The target is the phosphocarrier protein HPr from Lentisphaera, or possibly one domain of it. The site spans helices and neighbouring loops, mixing hydrophobic side chains with histidines and charged residues.

Target sequence: MYTIDATVNNIHGIHCRPSSAIVKGAKSFESSITVNADGQTANLTNILELISLGLPQGASVSISAEGSDEEAAAKKIAELFEEIYDYPDK

Starting nanobody (VHH): QVQLQESGGGLVQAGGSLRLSCAASGTISSVVEDGWYRQAPGKERELVASILLSGNERYADSVKGRFTISRDNAKNTVYLQMNSLKPEDTAVYYCAVWQLNTDDSSDLLEYWGQGTQVTVSS

Backbone model:
Amino acid sequence: MYTIDATVNNIHGIHCRPSSAIVKGAKSFESSITVNADGQTANLTNILELISLGLPQGASVSISAEGSDEEAAAKKIAELFEEIYDYPDK
Amino acid sequence: QVQLQESGGGLVQAGGSLRLSCAASGTISSVVEDGWYRQAPGKERELVASILLSGNERYADSVKGRFTISRDNAKNTVYLQMNSLKPEDTAVYYCAVWQLNTDDSSDLLEYWGQGTQVTVSS
């Protein structure tokens, strides 16, 4: 099992657009991936579980992957959590 | 199958108000998020407001306190009330809907409207 921390950078948090990107990213790996935030967990095979975490900008998450590609999976998912999906209107 | 029809756009003086409507029809199921986005010429499409299944609302900083999103579930319609309009609010406004894919719990179905023009004159 490989575990990595990430911080949500998107100004509107992890809503449907970021969640779709994250779950699609998880499908490319063989590892089982779970996300923990404030004692709640989401399995990345269920997009509603991820959305239901209600992650705002600045939220800390713990990403755990277990499988043959666990390190690559966890690192990629961390990148996706930190990605910008909504741009400021300046 | 879901079709989104925006209405309520137009030309308005600065300081005025408009109310946009987005009526959804077709095979409507478990809506997860309704949103209003806008795109001005030469700019990227940006989130204006969204409302989640939980009822939580999000707003762009530039519209907070002036715009209000709401949803009428009985009519499958989402609204954007735009008050104290400014010339920088001029854009094409699009509604978007995300629904659960009942065949695949790892997927969302994403639908967009055709857009409605909002023009705010100074």
């Amino acid at each position: 099992m490989y575990t990595i921390d990430a911080t949500v950078n998107n100004i509107h948090g992890i809503h449907c657009r970021p969640s779709s990107a994250i779950v699609k990213g998880a499908k490319s790996f063989e590892s089982s991936i779970t996300v923990n935030a404030d004692g709640q967990t989401a399995n990345l095979t269920n997009i509603l579980e991820l959305i239901s975490l209600g992650l705002p900008q600045g939220a800390s998450v713990s990403i755990s992957a277990e499988g043959s590609d666990e390190e690559a999976a966890a690192k990629k998912i961390a990148e996706l959590f930190e990605e910008i999906y909504d741009y400021p209107d300046k | 199958q879901v079709q989104l029809q925006e209405s309520g756009g137009g030309l308005v003086q600065a300081g005025g108000s408009l109310r946009l409507s987005c009526a959804a029809s077709g095979t409507i199921s478990s809506v997860v998020e309704d949103g209003w986005y806008r795109q001005a010429p030469g700019k990227e499409r940006e989130l204006v407001a969204s409302i989640l299944l939980s009822g939580n609302e999000r707003y762009a900083d530039s519209v907070k306190g002036r715009f209000t999103i709401s949803r009428d579930n009985a009519k499958n319609t989402v609204y954007l009330q735009m008050n104290s309009l400014k010339p920088e609010d001029t854009a094409v406004y699009y509604c978007a809907v995300w629904q659960l894919n009942t065949d695949d719990s790892s997927d969302l179905l994403e639908y967009w409207g055709q857009g409605t023009q909002v023009t705010v004159s100074s």

Numbering runs sequentially along each chain and follows no antibody scheme. Every structure and outcome here is a computed view of the interface, with nothing measured in a lab.

In the starting model, the binder's CDR1 sits against target His15, Cys16 and Ile51, while CDR2 meets His12 and His15. CDR3 stretches from target Cys16 and Arg17 to Lys27, Thr45, Ile47 and Leu48. Each mutant is built on and compared with the best design so far, called the reference. All changes are in the binder.

## Mutant 1

D104L+S106D changes two CDR3 partners of target Lys27: Asp104 forms a salt bridge with it, and Ser106 hydrogen-bonds to it while resting on Thr45. In silico, the pair should lower affinity. No reliable pose emerges, but losing the salt bridge is a plausible cost.

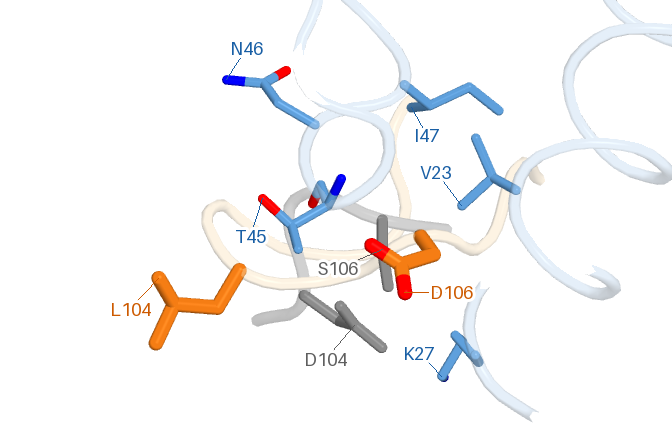
S106D and D104L near target Lys27 and Thr45, with old side chains gray, new ones orange and target residues blue. Each close-up shows one of several predicted models, with close polar atoms joined by dashes; the description keeps to bonds found in a majority of the models.

## Mutant 2

L100M+S105L+D107F lies entirely in CDR3. Leu100 contacts target Leu48, Ser105 hydrogen-bonds to the backbone of Thr45 and Ile47, and Asp107 grazes Ile47. This mutant is predicted to be less able to bind. Its placement is uncertain, though two new hydrophobic side chains may disturb a polar stretch of the loop.

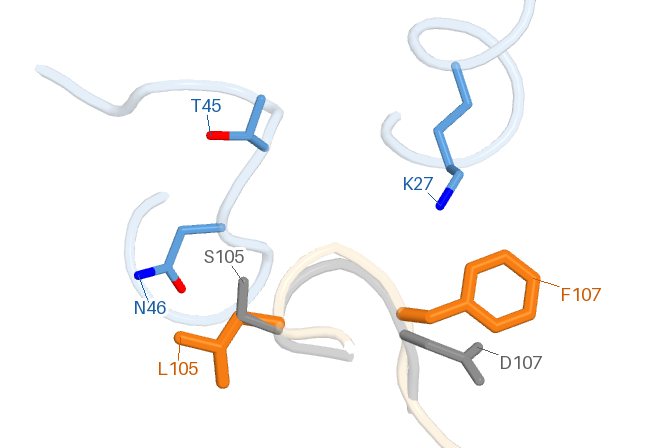
S105L and D107F beside target Lys27, Thr45 and Asn46.

## Mutant 3

Y59H+S105Y replaces CDR2 Tyr59, which brushes target His12, and Ser105, which bonds to the target backbone. Computed binding is lower. Without a trustworthy pose, the contacts cannot say which change is responsible.

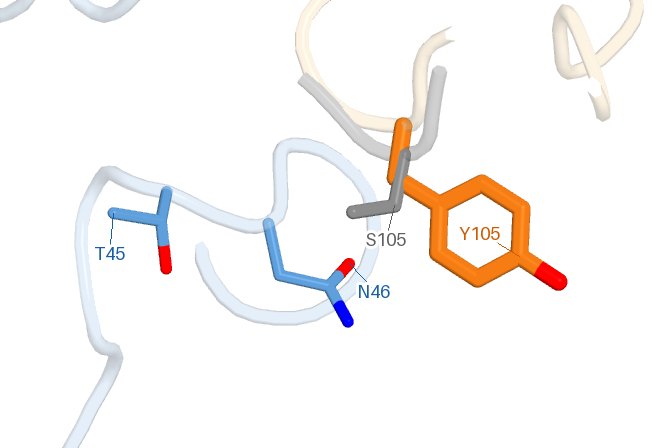
S105Y beside target Thr45 and Asn46.

## Mutant 4

E33L+D107E lengthens the peripheral Asp107 and removes CDR1 Glu33, which lies against target His15 and Cys16, hydrogen-bonding to the histidine and to the cysteine's backbone. Predicted affinity decreases relative to the reference. The pose is unresolved, but leucine's side chain cannot make those bonds, which makes it the likelier cause.

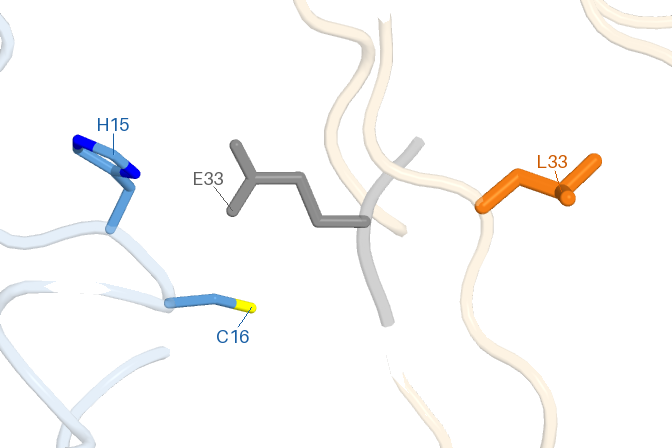
E33L laid onto the earlier design's pose, with target His15 and Cys16.

## Mutant 5

Y59S+L100M+S106M+L108M alters Tyr59 near target His12, Leu100 on Leu48, Ser106 at Lys27 and Thr45, and CDR3 Leu108 on Cys16 and Ile47. Modelled target engagement is reduced, with no dependable pose. Losing the Ser106 hydroxyl may matter, but the four changes cannot be separated.

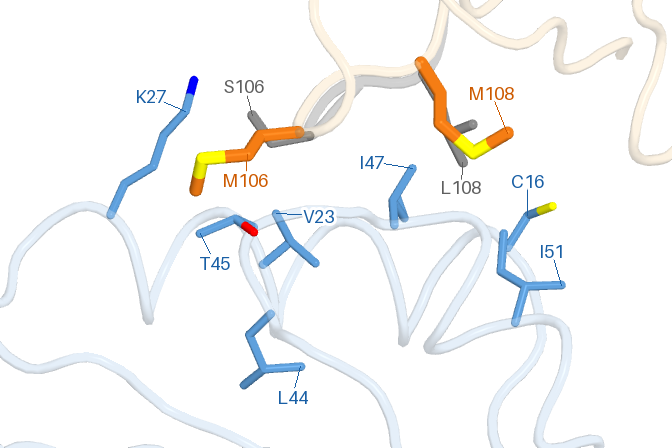
S106M and L108M among target Cys16, Lys27, Thr45 and Ile47.

## Mutant 6

R58M replaces a CDR2 arginine that lies against target His12 and His15 and hydrogen-bonds to the His12 backbone. In silico, it should raise affinity. Met58 keeps both histidine contacts without the hydrogen bond, suggesting that these rings suit a flexible, uncharged neighbour. This mutant becomes the reference.

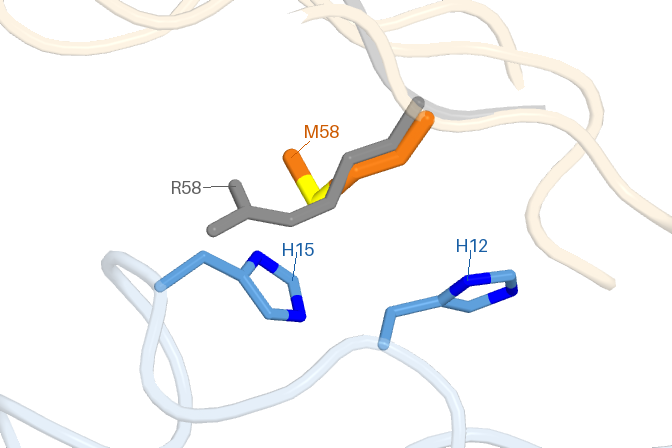
R58M beside target His12 and His15.

## Mutant 7

S106G+L108V shrinks both the serine bonded to target Lys27 and the leucine covering Cys16 and Ile47. The binder is expected to be far less able to bind, and no convincing pose appears. Glycine removes the hydroxyl and may loosen the loop, while valine may fall short of the hydrophobic surface.

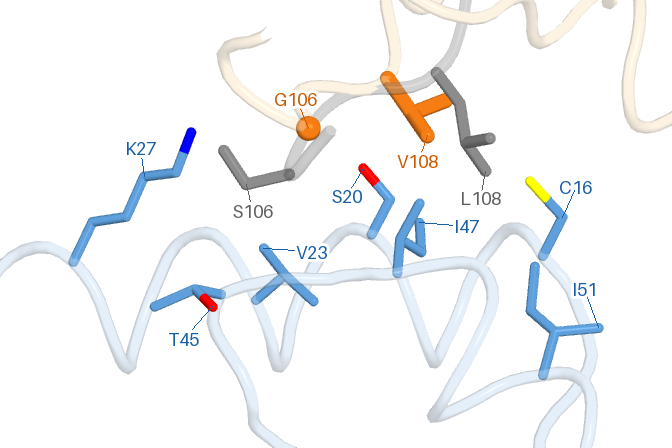
L108V and S106G with target Cys16, Lys27, Thr45 and Ile47.

## Mutant 8

Y59W+L100G enlarges the residue skimming target His12 and removes the side chain on Leu48. Predicted binding is about steady, so the reference stays. Trp59 still only skims His12, and Gly100 makes no lasting contact. Binder Val32 now reaches target Leu48 and binder Leu52 settles on His15, which may compensate.

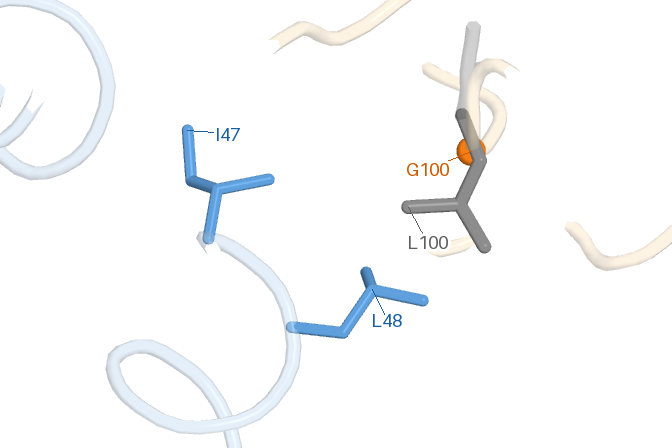
L100G near target Ile47 and Leu48.

## Mutant 9

V32N+L108M changes two residues on target Cys16: CDR1 Val32, which also touches Ile51, and Leu108, which also touches Ile47. Computed affinity decreases. Met108 keeps both partners and adds target Ser20, whereas Asn32 has no stable contact. Despite some contacts gained elsewhere, losing valine's hydrophobic packing probably dominates.

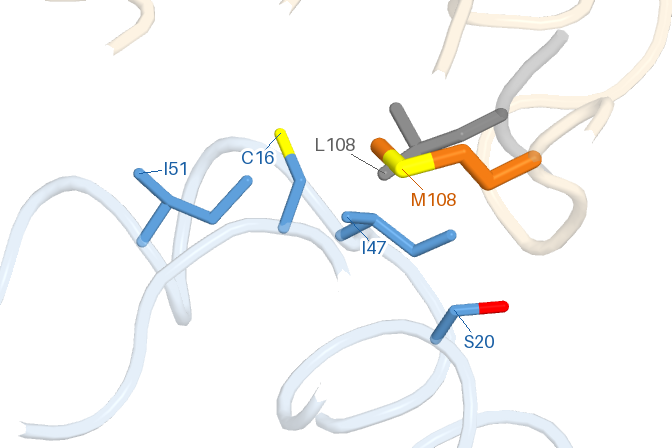
L108M among target Cys16, Ser20, Ile47 and Ile51.

## Mutant 10

L52N puts an amide in place of a CDR2 leucine that only just reaches target His15. Modelled engagement is reduced. Asn52 has no persistent target contact. So light a contact hardly explains the result, and the leucine may also support neighbouring binder residues.

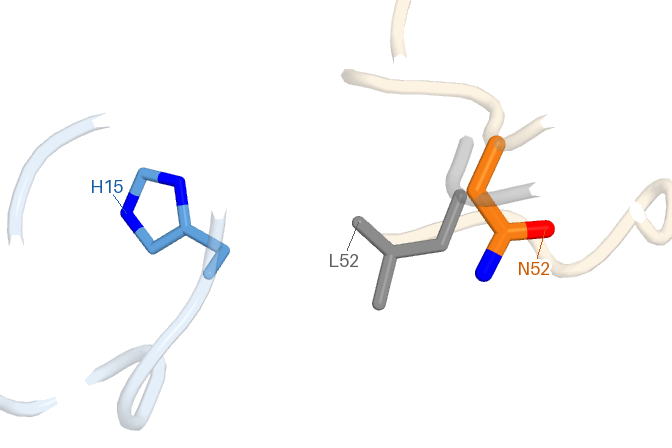
L52N near target His15.

## Mutant 11

S106L changes only the serine at target Lys27 and Thr45. In silico, it should lower affinity sharply. Leu106 still touches Thr45, but the Lys27 bond disappears, as do binder Ser105's bonds to the Thr45 and Ile47 backbone. The extra bulk seems to push this segment out of position.

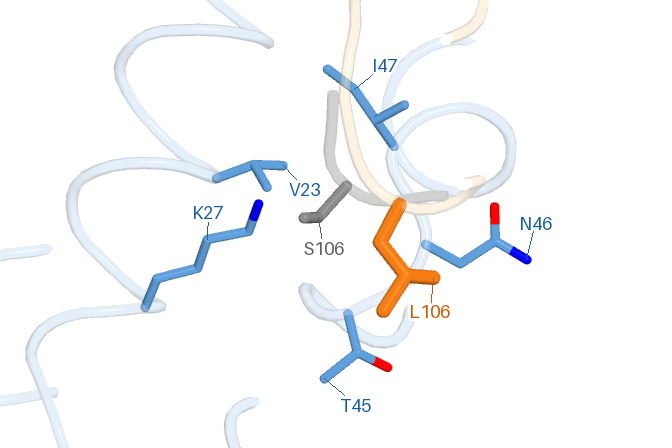
S106L with target Lys27, Thr45 and Ile47.

## Mutant 12

L53F+T102P changes CDR2 Leu53 and CDR3 Thr102, neither in regular contact with the target. The mutant is predicted to be better able to bind. Phe53 reaches target Leu48, while Pro102 stays off the interface. The ring may add hydrophobic cover and the proline may stiffen CDR3, but neither is tested alone. Both carry forward.

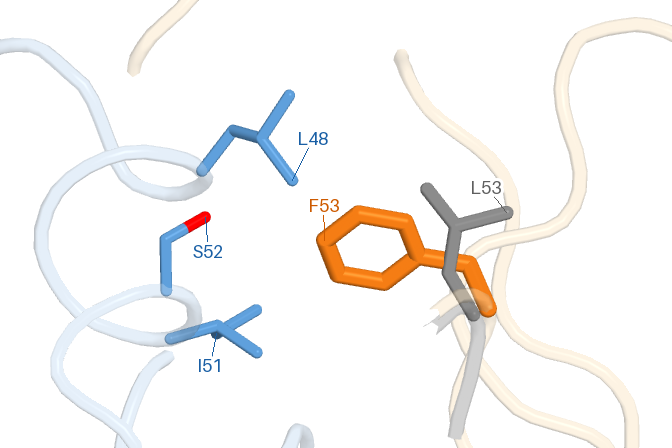
L53F near target Leu48, Ile51 and Ser52.

## Mutant 13

D34T+S105K+E110L removes two acids with no steady target partner, CDR1 Asp34 and CDR3 Glu110, along with the serine bonded to the target's Thr45 and Ile47 backbone. Predicted binding is higher, and all three changes join the reference.

Lys105 keeps the backbone-to-backbone bond with Ile47 and trades the Thr45 bond for packing against Asn46. Thr34 and Leu110 gain no partners, while binder Tyr37 and Leu100 lose their contacts with target Arg17 and Leu48, respectively. The contacts do not clearly explain the gain, though reduced negative charge might contribute.

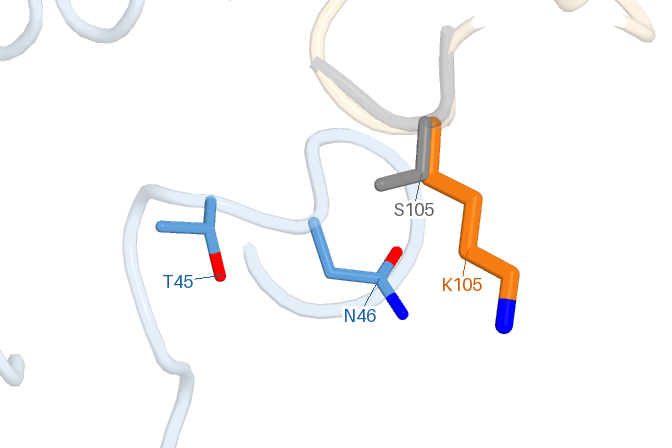
S105K beside target Thr45 and Asn46.

## Mutant 14

E33N+S106W+L108W shortens the residue bonded to target His15 and Cys16 and puts large rings at the positions facing Lys27 and Ile47. Predicted affinity falls far below the reference. No pose is credible, although disrupted hydrogen bonds and crowding around CDR3 are reasonable suspects.

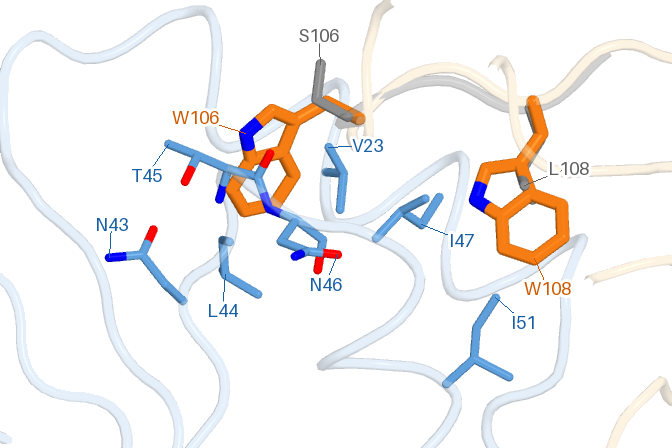
S106W and L108W laid onto the earlier design's pose, with target Val23, Thr45, Ile47 and Ile51.

## Mutant 15

S106D, this time alone, replaces the serine at target Lys27 and Thr45 with an acid. Modelled engagement is reduced. Yet Asp106 forms a salt bridge with Lys27 and nestles against Val23, Lys27 and Thr45. Partly burying a carboxylate may cost more than the ion pair returns, especially with binder Asp104 already serving that lysine.

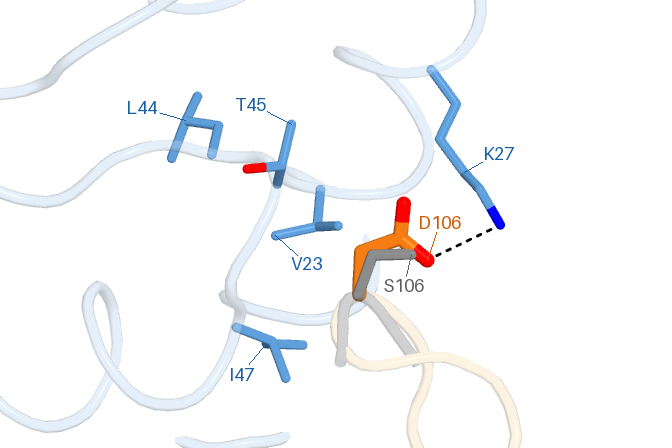
S106D with target Val23, Lys27 and Thr45.

## Mutant 16

F53Q+K105M+D107K changes the ring on target Leu48, the lysine at Asn46 and Ile47, and the acid grazing Lys27 and Ile47. In silico, this should lower affinity. Gln53 scarcely reaches Leu48, Met105 keeps only the Ile47 backbone bond, and Lys107 sits near target Lys27. Lost packing and charge repulsion could both contribute.

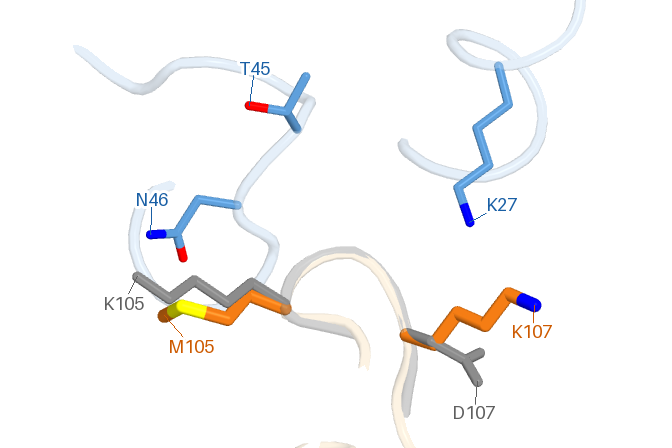
K105M and D107K near target Lys27, Thr45 and Asn46.

## Mutant 17

S54D+D103S+D107E+L109I changes one CDR2 residue and three in CDR3. Only Asp107 has even a light contact, with target Lys27 and Ile47. The mutant is predicted to be better able to bind and becomes the reference.

Glu107 remains marginal, and the other three stay off the interface. Elsewhere, binder framework Leu47 gains packing and a backbone hydrogen bond with target Tyr87, and binder Leu52 meets Ile51. Binder Glu46 also no longer sits near the like-charged target Asp89. The benefit looks indirect and cannot be assigned to one change.

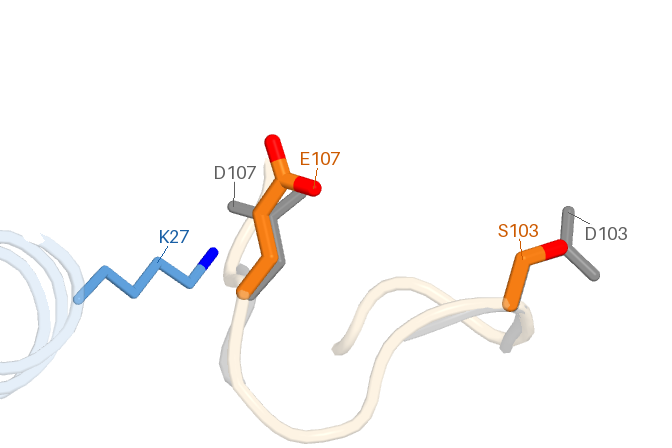
D107E and D103S with target Lys27.

## Mutant 18

S106Y swaps the small hydroxyl side chain at target Lys27 and Thr45 for an aromatic one. Computed binding is much lower. Tyr106 lies on Thr45 and Asn46 without bonding to Lys27. Binder Leu47 and Ala60 lose their backbone bonds to target Tyr87, and target Asp89 gains a salt bridge with binder Arg38 but is again near Glu46. The ring apparently shifts how the whole nanobody sits.

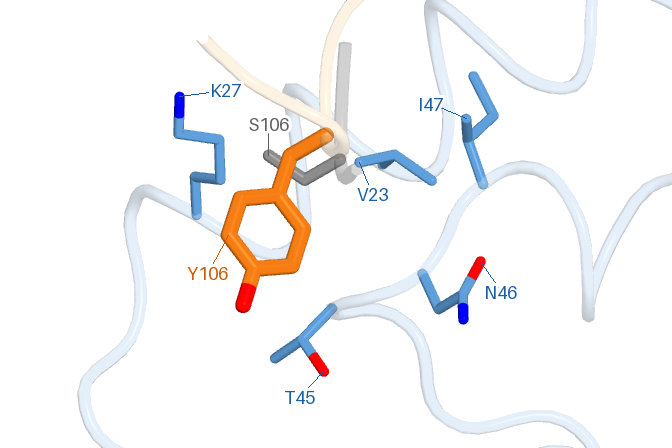
S106Y with target Lys27, Thr45 and Asn46.

## Mutant 19

V32L+E33W+D104A+K105L changes Val32 on target Cys16, Leu48 and Ile51, Glu33 at His15 and Cys16, Asp104 at Lys27, and Lys105 along the Ile47 backbone. Predicted affinity drops steeply. The complex cannot be placed reliably, but removing polar anchors from both CDR1 and CDR3 is a likely cause.

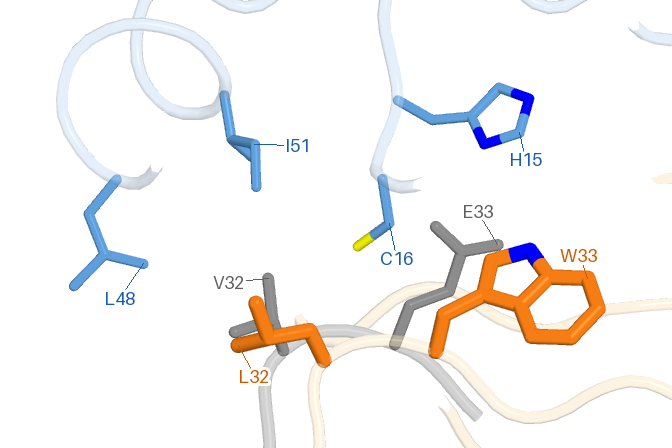
V32L and E33W near target His15, Cys16, Leu48 and Ile51.

## What the predictions favor

The best design is mutant 17, which carries D34T+L53F+S54D+R58M+T102P+D103S+S105K+D107E+L109I+E110L. It is predicted to bind far better than the start, and its interface is modelled with confidence.

Final sequence: QVQLQESGGGLVQAGGSLRLSCAASGTISSVVETGWYRQAPGKERELVASILFDGNEMYADSVKGRFTISRDNAKNTVYLQMNSLKPEDTAVYYCAVWQLNPSDKSELILYWGQGTQVTVSS

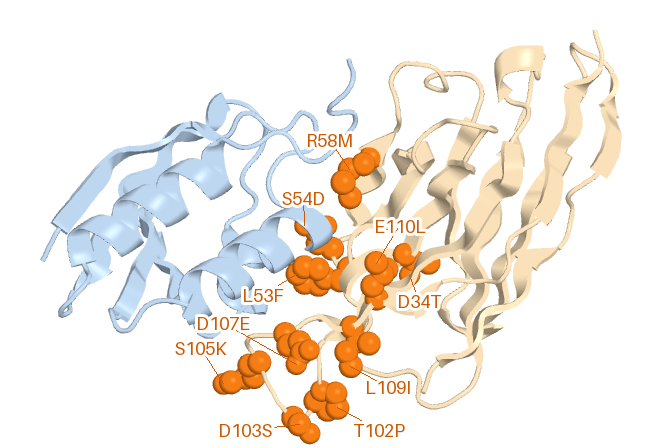
The final complex, with the target pale blue, the binder pale orange and side chains that differ from the start as orange spheres.

The predictions favor hydrophobic cover over target Cys16, Ile47, Leu48 and Ile51, supplied by binder Val32, Leu52 and Leu108, with Trp98 across Cys16 and Arg17. At target His12 and His15, they prefer methionine to arginine at binder position 58, alongside a hydrogen-bonding Glu33. Framework Leu47 and Ala60 hold target Tyr87. Phe53 is retained, although its Leu48 contact is not a steady feature of the final model.

In CDR3, they favor Asp104 paired with target Lys27, a backbone bond from position 105 to target Ile47, and a small, neutral serine at 106. The evidence is clearest for that serine, since aspartate alone lowers predicted affinity and leucine or tyrosine lowers it greatly. Support for Val32, Glu33, Asp104 and Leu108 comes from their contacts and from combined changes, so it is less direct.

The models argue against bulk at binder position 106, against asparagine at 52 and probably 32, and tentatively against a positive charge at 107 beside target Lys27.